# Fitting a minibinder to a DUF433 protein

The site on this DUF433 domain-containing protein from a Poribacteria bacterium mixes acidic helices, hydrophobic side chains and loops carrying positive charges. A binder must cover the nonpolar surface while finding partners for the polar groups it buries.

Target sequence: MKKSMNKVNKMPKRTYKRVNLGKYIVADPYICHGKPTFKGTRKMVHCLIEAFESGFSIDELVDEAELPRAAIVEAIELAAKAVKKYYSVPYPKPKPIEEVIKEEAASSGGVTAGDKG

Starting binder, 71 residues: SERRYVMRLYLYMTYGSSDKDAIRRFVKKVGDAEKARYYMRLFLEQKDYFDLDLDPEEMERLLEEAIREVQ

Structure prediction before any mutation:
């Protein structure tokens, strides 16, 4: 049974799509050059992260940026996800825990501190 | 510190409804005209880092207007 080749034959058009990034955050190509913003505003998420780097607290940002605390928390969560996505490197797959235990019992005669993961 | 005030101006400029309102809010927060001028100069020196398309002469004009209004 042949798989459809239509996806391969269709060159993607340059389209400018809004991407929902959470409850409070969107990337809209027509707002702030597509940089993530808080919905309904031009408040860019990365500016908020830079404010944290400069020593602003969440309470100060709730007040001075006029954002709900939950929105600020979501921005932090989005930033953490981006760090994980962009800066992770290839890694050897961890062995199943049962396999590790079996190997320790058979060859080394003890349990060693293993990787979590 | 001066870094916090430069970042505060950046936040007000990017989060405010207009440059005029952002600069007025900033002048009130600083509370000292000479410091506000100094922080604006530092901010404008970094505008490329902040990726903002600003006219420095207009920003300084709005700053002086805000200083007169707040004094």
């Amino acid at each position: 049974m042949k798989k459809s080749m239509n996806k391969v034959n269709k060159m993607p058009k340059r389209t400018y799509k809004r991407v929902n990034l959470g409850k409070y955050i969107v990337a809209d190509p027509y707002i702030c050059h597509g940089k993530p913003t808080f919905k309904g505003t031009r408040k860019m998420v990365h500016c908020l992260i830079e404010a944290f780097e400069s020593g602003f607290s969440i309470d100060e940002l709730v007040d001075e940026a006029e954002l709900p605390r939950a929105a600020i928390v979501e921005a932090i969560e989005l930033a953490a996800k981006a760090v994980k996505k962009y800066y992770s490197v290839p890694y050897p797959k961890p062995k199943p825990i049962e396999e590790v235990i079996k190997e320790e019992a058979a060859s080394s005669g003890g349990v060693t501190a293993g990787d979590k993961g | 510190s001066e870094r916090r005030y430069v970042m505060r101006l950046y936040l007000y400029m990017t989060y405010g409804s207009s440059d005029k309102d952002a600069i007025r809010r900033f002048v009130k927060k600083v509370g000292d005209a000479e410091k506000a001028r100094y922080y604006m100069r530092l901010f404008l020196e970094q505008k490329d880092y902040f990726d903002l398309d600003l006219d420095p002469e207009e920003m300084e004009r709005l700053l002086e207007e805000a200083i007169r209004e707040v004094q």

Every structure and binding outcome here is computed, not measured. Mutations are in the binder, and each mutant is made from, and compared with, the best design so far.

## Mutant 1

Problem: What does Y to I at position 10, in helix 1, do?

Solution: It is predicted to weaken binding and is dropped. Isoleucine still packs against target C47 but cannot make tyrosine's hydrogen bond to target E50, a likely cause.

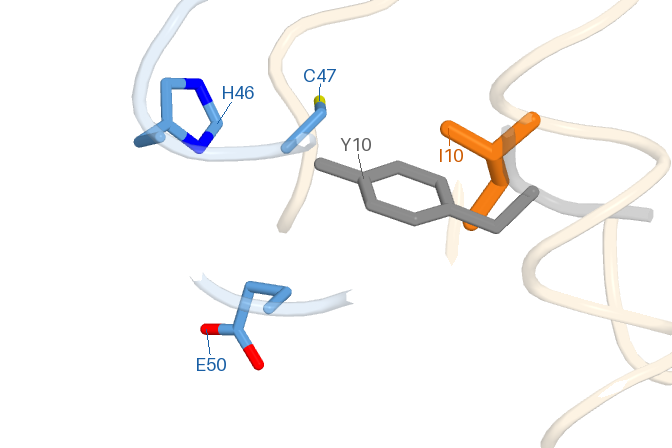
Y to I at position 10 near target H46, C47 and E50, with the old side chain gray, the new one orange and target residues blue. Dashes in these pictures mark polar contacts in a single prediction; the text counts only contacts that most of the models share.

## Mutant 2

Problem: How does T to S at position 14, in helix 1, fare?

Solution: Predicted binding is greatly improved, and S14 is kept. Threonine rested against target C47. Serine instead hydrogen-bonds to target K43 and, backbone to backbone, to R42. Binder Y10 now bonds to the target backbone at R42 and M44, and binder R3 pairs with target E50. Losing a methyl group may let the helix settle against this loop.

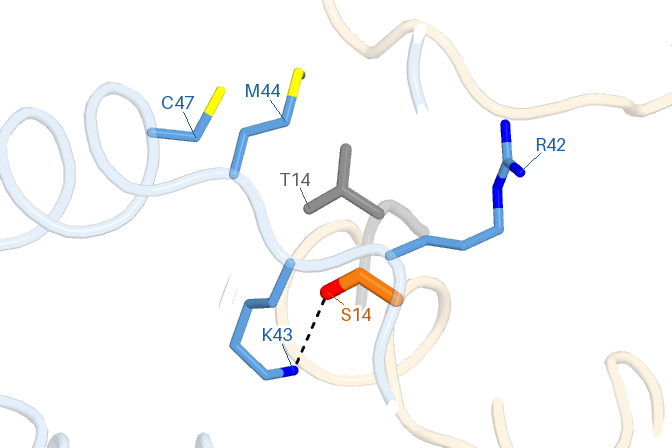
T to S at position 14, with target R42, K43, M44 and C47.

## Mutant 3

Problem: What follows from R to L at position 8 (helix 1) plus F to L at position 50 (helix 3)?

Solution: This is a poorer predicted binder and is discarded. L8 preserves packing on target F56 and E64 but forfeits the salt bridge to E64. L50 loses phenylalanine's contact with target C47. Either loss could be responsible.

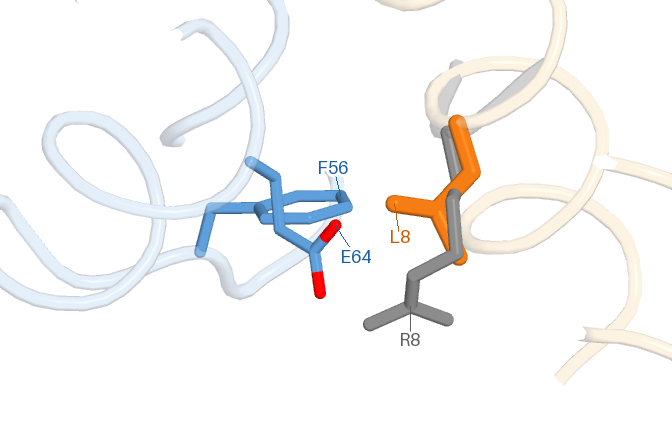
R to L at position 8, with target F56 and E64.

## Mutant 4

Problem: What about R to Y at position 8 with L to A at loop position 52?

Solution: The pair is computed to be unfavorable, so neither stays. Tyrosine also lies against target F56 and E64 without a salt bridge, while the short alanine gives up leucine's packing on target R42. Their effects cannot be separated.

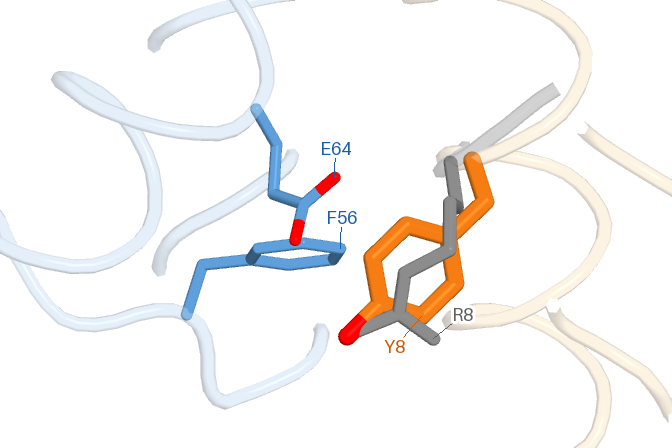
R to Y at position 8, with target F56 and E64.

## Mutant 5

Problem: Does S to P at position 1, the binder's tip, matter?

Solution: Predicted binding is essentially unchanged, and S1 remains. Serine only grazes target S54 and proline makes no lasting contact, so little seems at stake.

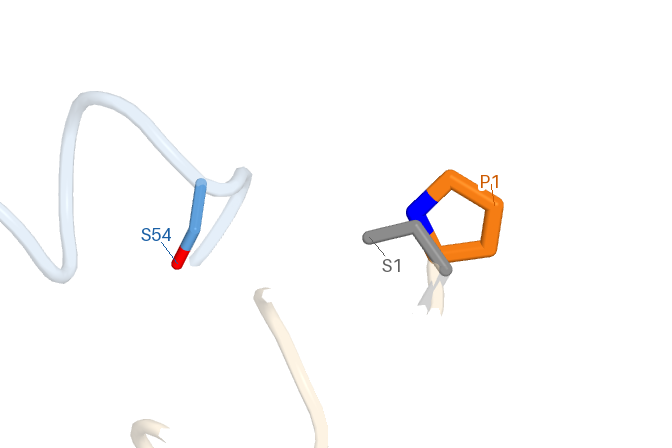
S to P at position 1, with target S54.

## Mutant 6

Problem: What is the effect of R to D at position 4, in helix 1?

Solution: It is predicted to impair binding and is rejected. Arginine packs on target F56, hydrogen-bonds to the G55 backbone and forms a salt bridge with E60. Aspartate merely brushes target S54 and F56, and is probably too short to replace those contacts.

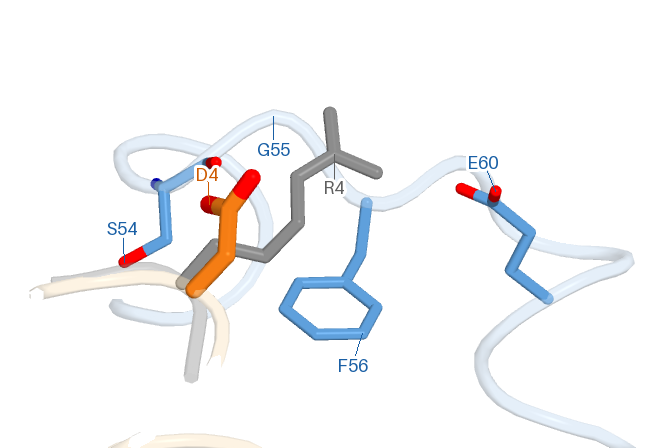
R to D at position 4, with target S54, G55, F56 and E60.

## Mutant 7

Problem: How does Y to K at position 12, in helix 1, compare?

Solution: Predicted binding is reduced, so Y12 stays. Tyrosine both hydrogen-bonds to and packs against target E64, whereas lysine offers only a salt bridge. Binder L11 also loses its packing on target K43 and F56. An exposed charge pair apparently cannot repay the lost packing.

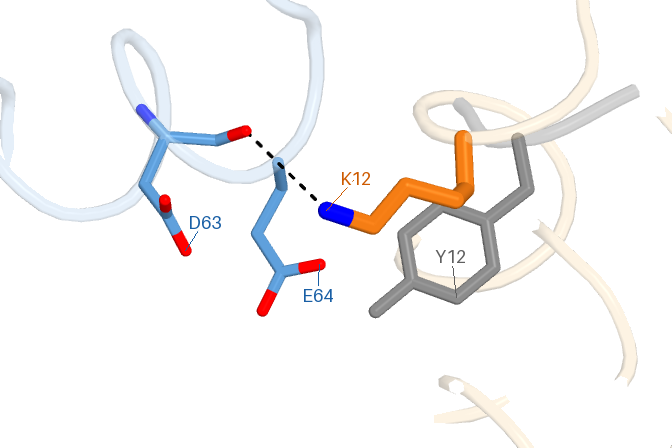
Y to K at position 12, with target D63 and E64.

## Mutant 8

Problem: What happens with R to K at position 4?

Solution: The mutant is a better predicted binder, and K4 is carried forward. Lysine retains the bonds to target G55 and E60 while extending its packing from F56 to S54 and G55. Its slimmer end may fit this turn more snugly.

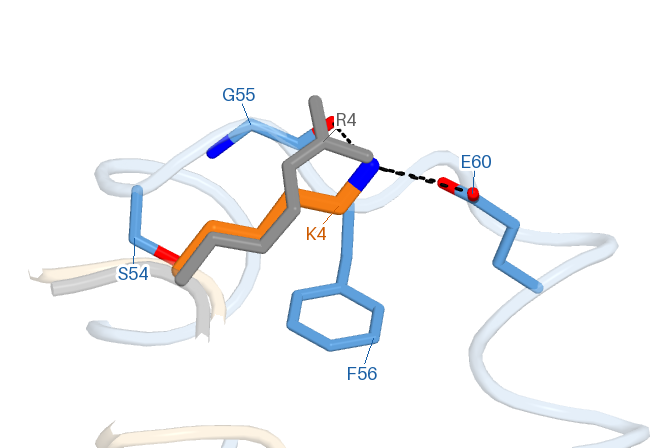
R to K at position 4, with target S54, G55, F56 and E60.

## Mutant 9

Problem: What comes of K to L at position 4 with D to W at loop position 51?

Solution: Together they are predicted to weaken binding sharply and are dropped. Leucine keeps the packing but loses the bonds to target G55 and E60. Tryptophan lies against target H33, K35 and M44, without aspartate's hydrogen bond to H33, salt bridge to K35 or backbone bond to R42. Both sites shed polar contacts, so neither can be singled out.

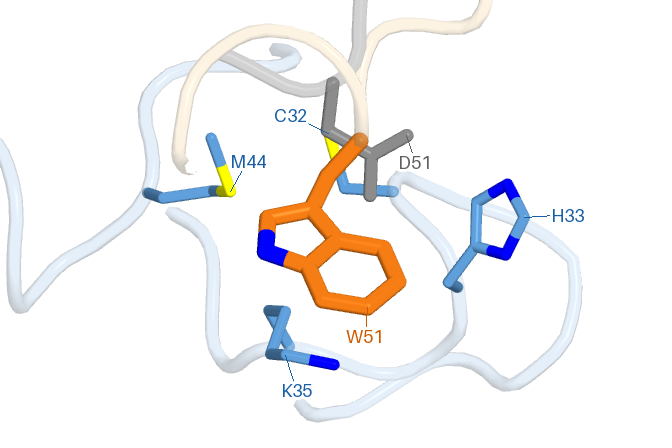
D to W at position 51, with target C32, H33, K35 and M44.

## Mutant 10

Problem: How does M to K at position 7, in helix 1, turn out?

Solution: It is computed to be highly unfavorable, and M7 remains. Methionine packs on target C47, E50 and A51. Lysine shifts toward target S54 and F56 and forms a salt bridge with E50, while binder R3 loses its own. A charge probably suits this largely nonpolar patch poorly.

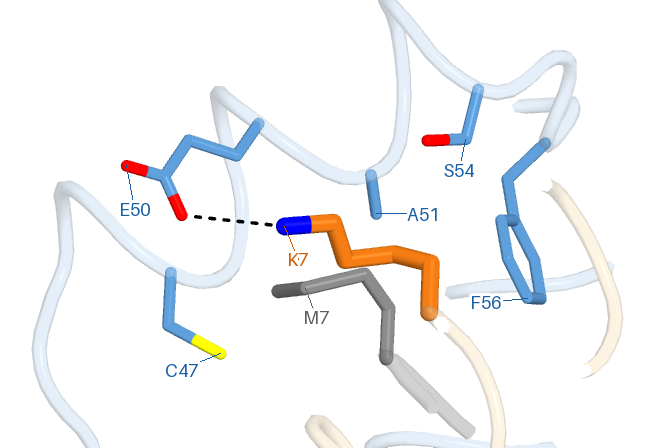
M to K at position 7, with target C47, E50, A51, S54 and F56.

## Mutant 11

Problem: What does A to G at position 22, in helix 2, do?

Solution: Predicted binding stays about level, and A22 is retained. Neither residue makes steady contact with the target.

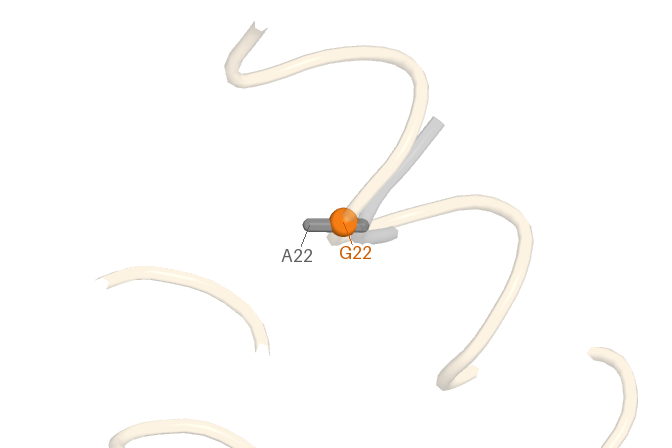
A to G at position 22, with no target residue close enough to draw.

## Mutant 12

Problem: How does Y to V at loop position 15 fare?

Solution: Predicted binding barely moves, so the mutation is not adopted. Valine packs against target E66 as tyrosine does, suggesting the ring is dispensable.

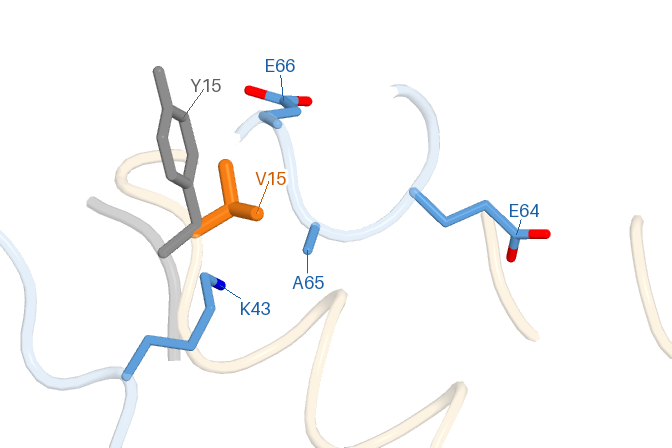
Y to V at position 15, with target K43, E64, A65 and E66.

## Mutant 13

Problem: What follows from R to F at position 3, in helix 1?

Solution: A poorer predicted binder results, and R3 stays. Arginine forms a salt bridge with target E50 and packs on S54. Phenylalanine only skims target S54 and cannot pair with the acid, which plausibly explains the decline.

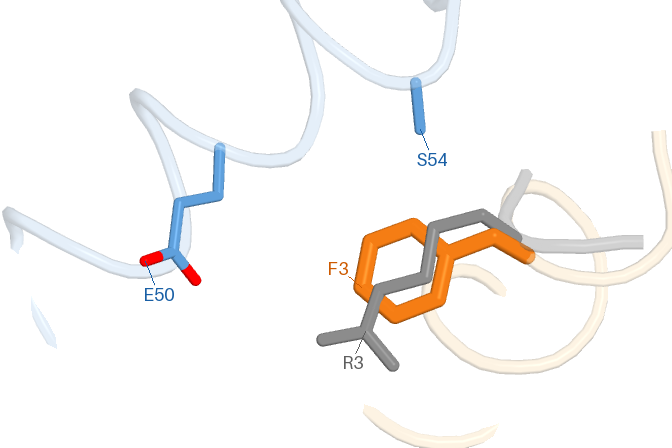
R to F at position 3, with target E50 and S54.

## Mutant 14

Problem: What about K to E at position 4 with Y to H at position 15?

Solution: Predicted binding is about the same, and neither is kept. Glutamate still packs on target F56 but loses the bond to G55 and brings a like charge near E60. Histidine adds a hydrogen bond to target E66. That gain might offset a loss, or the charge at position 4 may matter less than its contacts suggest.

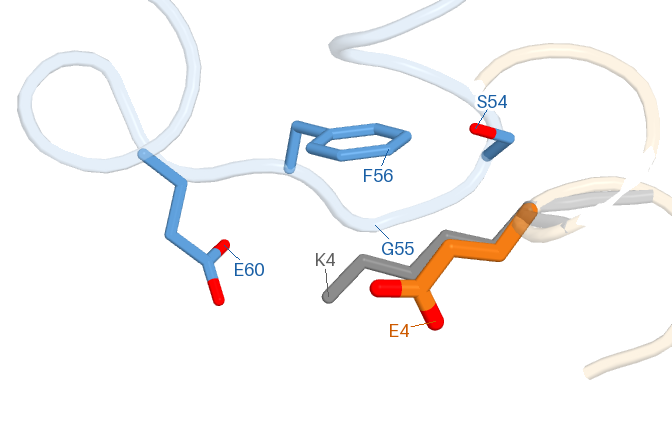
K to E at position 4, with target S54, G55, F56 and E60.

## Mutant 15

Problem: With S14 and K4 present, what does Y to I at position 10 do?

Solution: It is predicted to impair binding severely and is rejected. Tyrosine now hydrogen-bonds to the target backbone at R42 and M44 and packs on K43, M44 and C47. Isoleucine holds none of these. The penalty probably exceeds that in mutant 1 because tyrosine now contributes more.

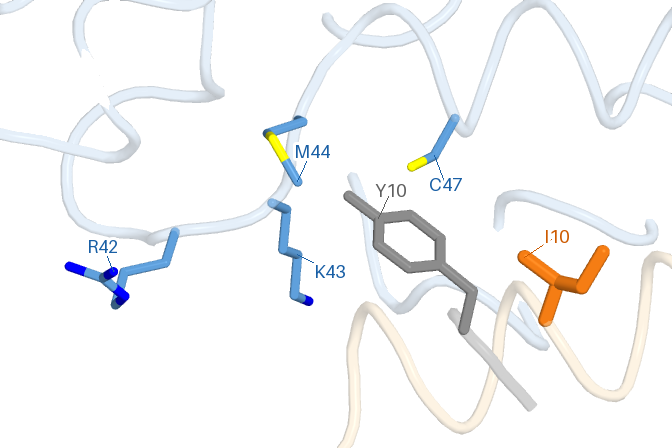
Y to I at position 10, with target R42, K43, M44 and C47.

## Mutant 16

Problem: What is the effect of Y to G at position 15 plus K to L at position 35 (helix 3)?

Solution: The pair is predicted to strengthen binding, and both are kept. Glycine gives up packing on target E66 and only grazes K43, while binder position 35 makes no steady target contact before or after. Elsewhere, binder M13 and L52 gain backbone hydrogen bonds to target R42 as binder D51 loses one, and binder Y49 packs on target H46. The mutated residues' own contacts do not explain the gain, and neither can be credited alone.

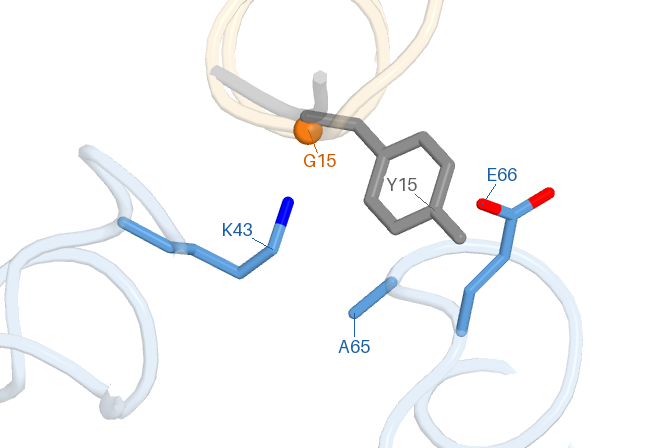
Y to G at position 15, with target K43, A65 and E66.

## Mutant 17

Problem: How does R to H at position 8 with L to Q at position 52 compare?

Solution: Predicted binding is reduced, and both are discarded. Histidine keeps the packing but replaces the salt bridge to target E64 with a hydrogen bond. Glutamine hydrogen-bonds to the target R42 backbone but lacks leucine's packing there. Either could be costly.

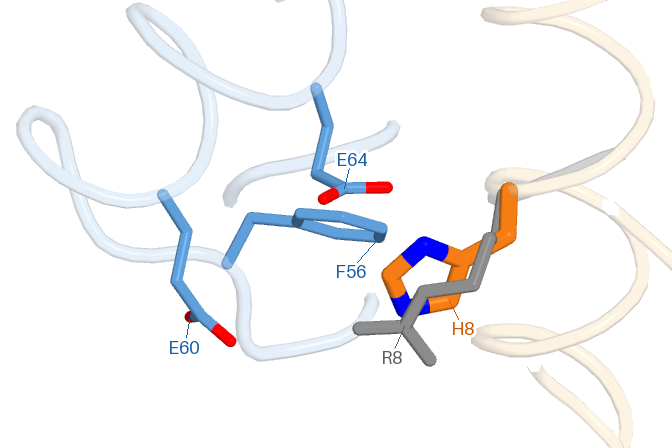
R to H at position 8, with target F56, E60 and E64.

## Mutant 18

Problem: What comes of M to E at position 13 (helix 1) with L to G at position 52?

Solution: This is a far poorer predicted binder and is dropped. Both positions lose their backbone hydrogen bonds to target R42, and leucine's packing disappears. The side chains may help position the binder's backbone, though their individual roles are unresolved.

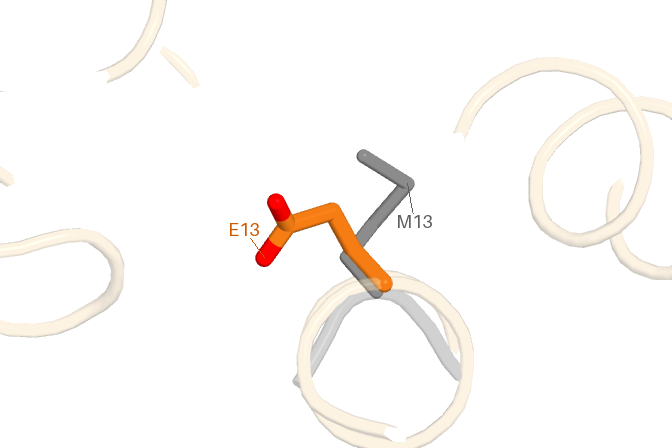
M to E at position 13, with no target residue close enough to draw.

## The final design and what the target wants

Mutant 16, carrying S14, K4, G15 and L35, is the best overall and a far better predicted binder than the start.

Final sequence: SERKYVMRLYLYMSGGSSDKDAIRRFVKKVGDAELARYYMRLFLEQKDYFDLDLDPEEMERLLEEAIREVQ

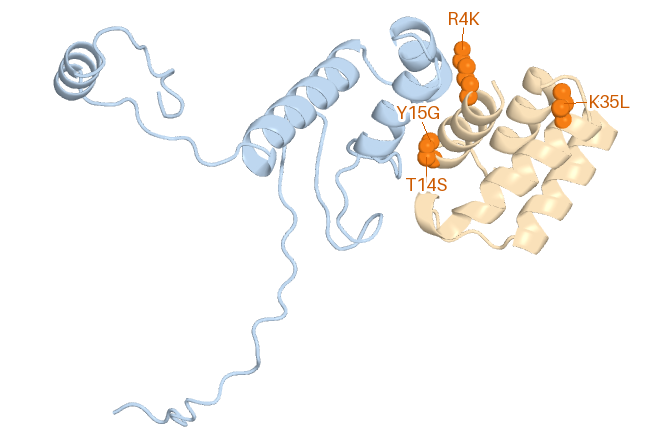
The final complex, with the target pale blue, the binder pale orange and side chains that differ from the start as orange spheres.

The predictions favor an interface carried mainly by helix 1. Against the target's R42–M44 loop, they favor a small serine at position 14 and a tyrosine at position 10 that both packs and bonds to the backbone. Target C47 and A51 suit the uncharged methionine at position 7. The acidic helices favor arginine at position 3 for target E50 and tyrosine at position 12 for target E64. Lysine does best at position 4, although glutamate is tolerated alongside binder H15.

Binder R8, M13, F50, D51 and L52 also look worth keeping, but that evidence comes only from paired mutations. Positions 1, 15 and 22 appear more forgiving. The predictions argue against a charge at position 7, a short acid at position 4, isoleucine at position 10 and phenylalanine at position 3, and against giving up good packing just to gain a salt bridge.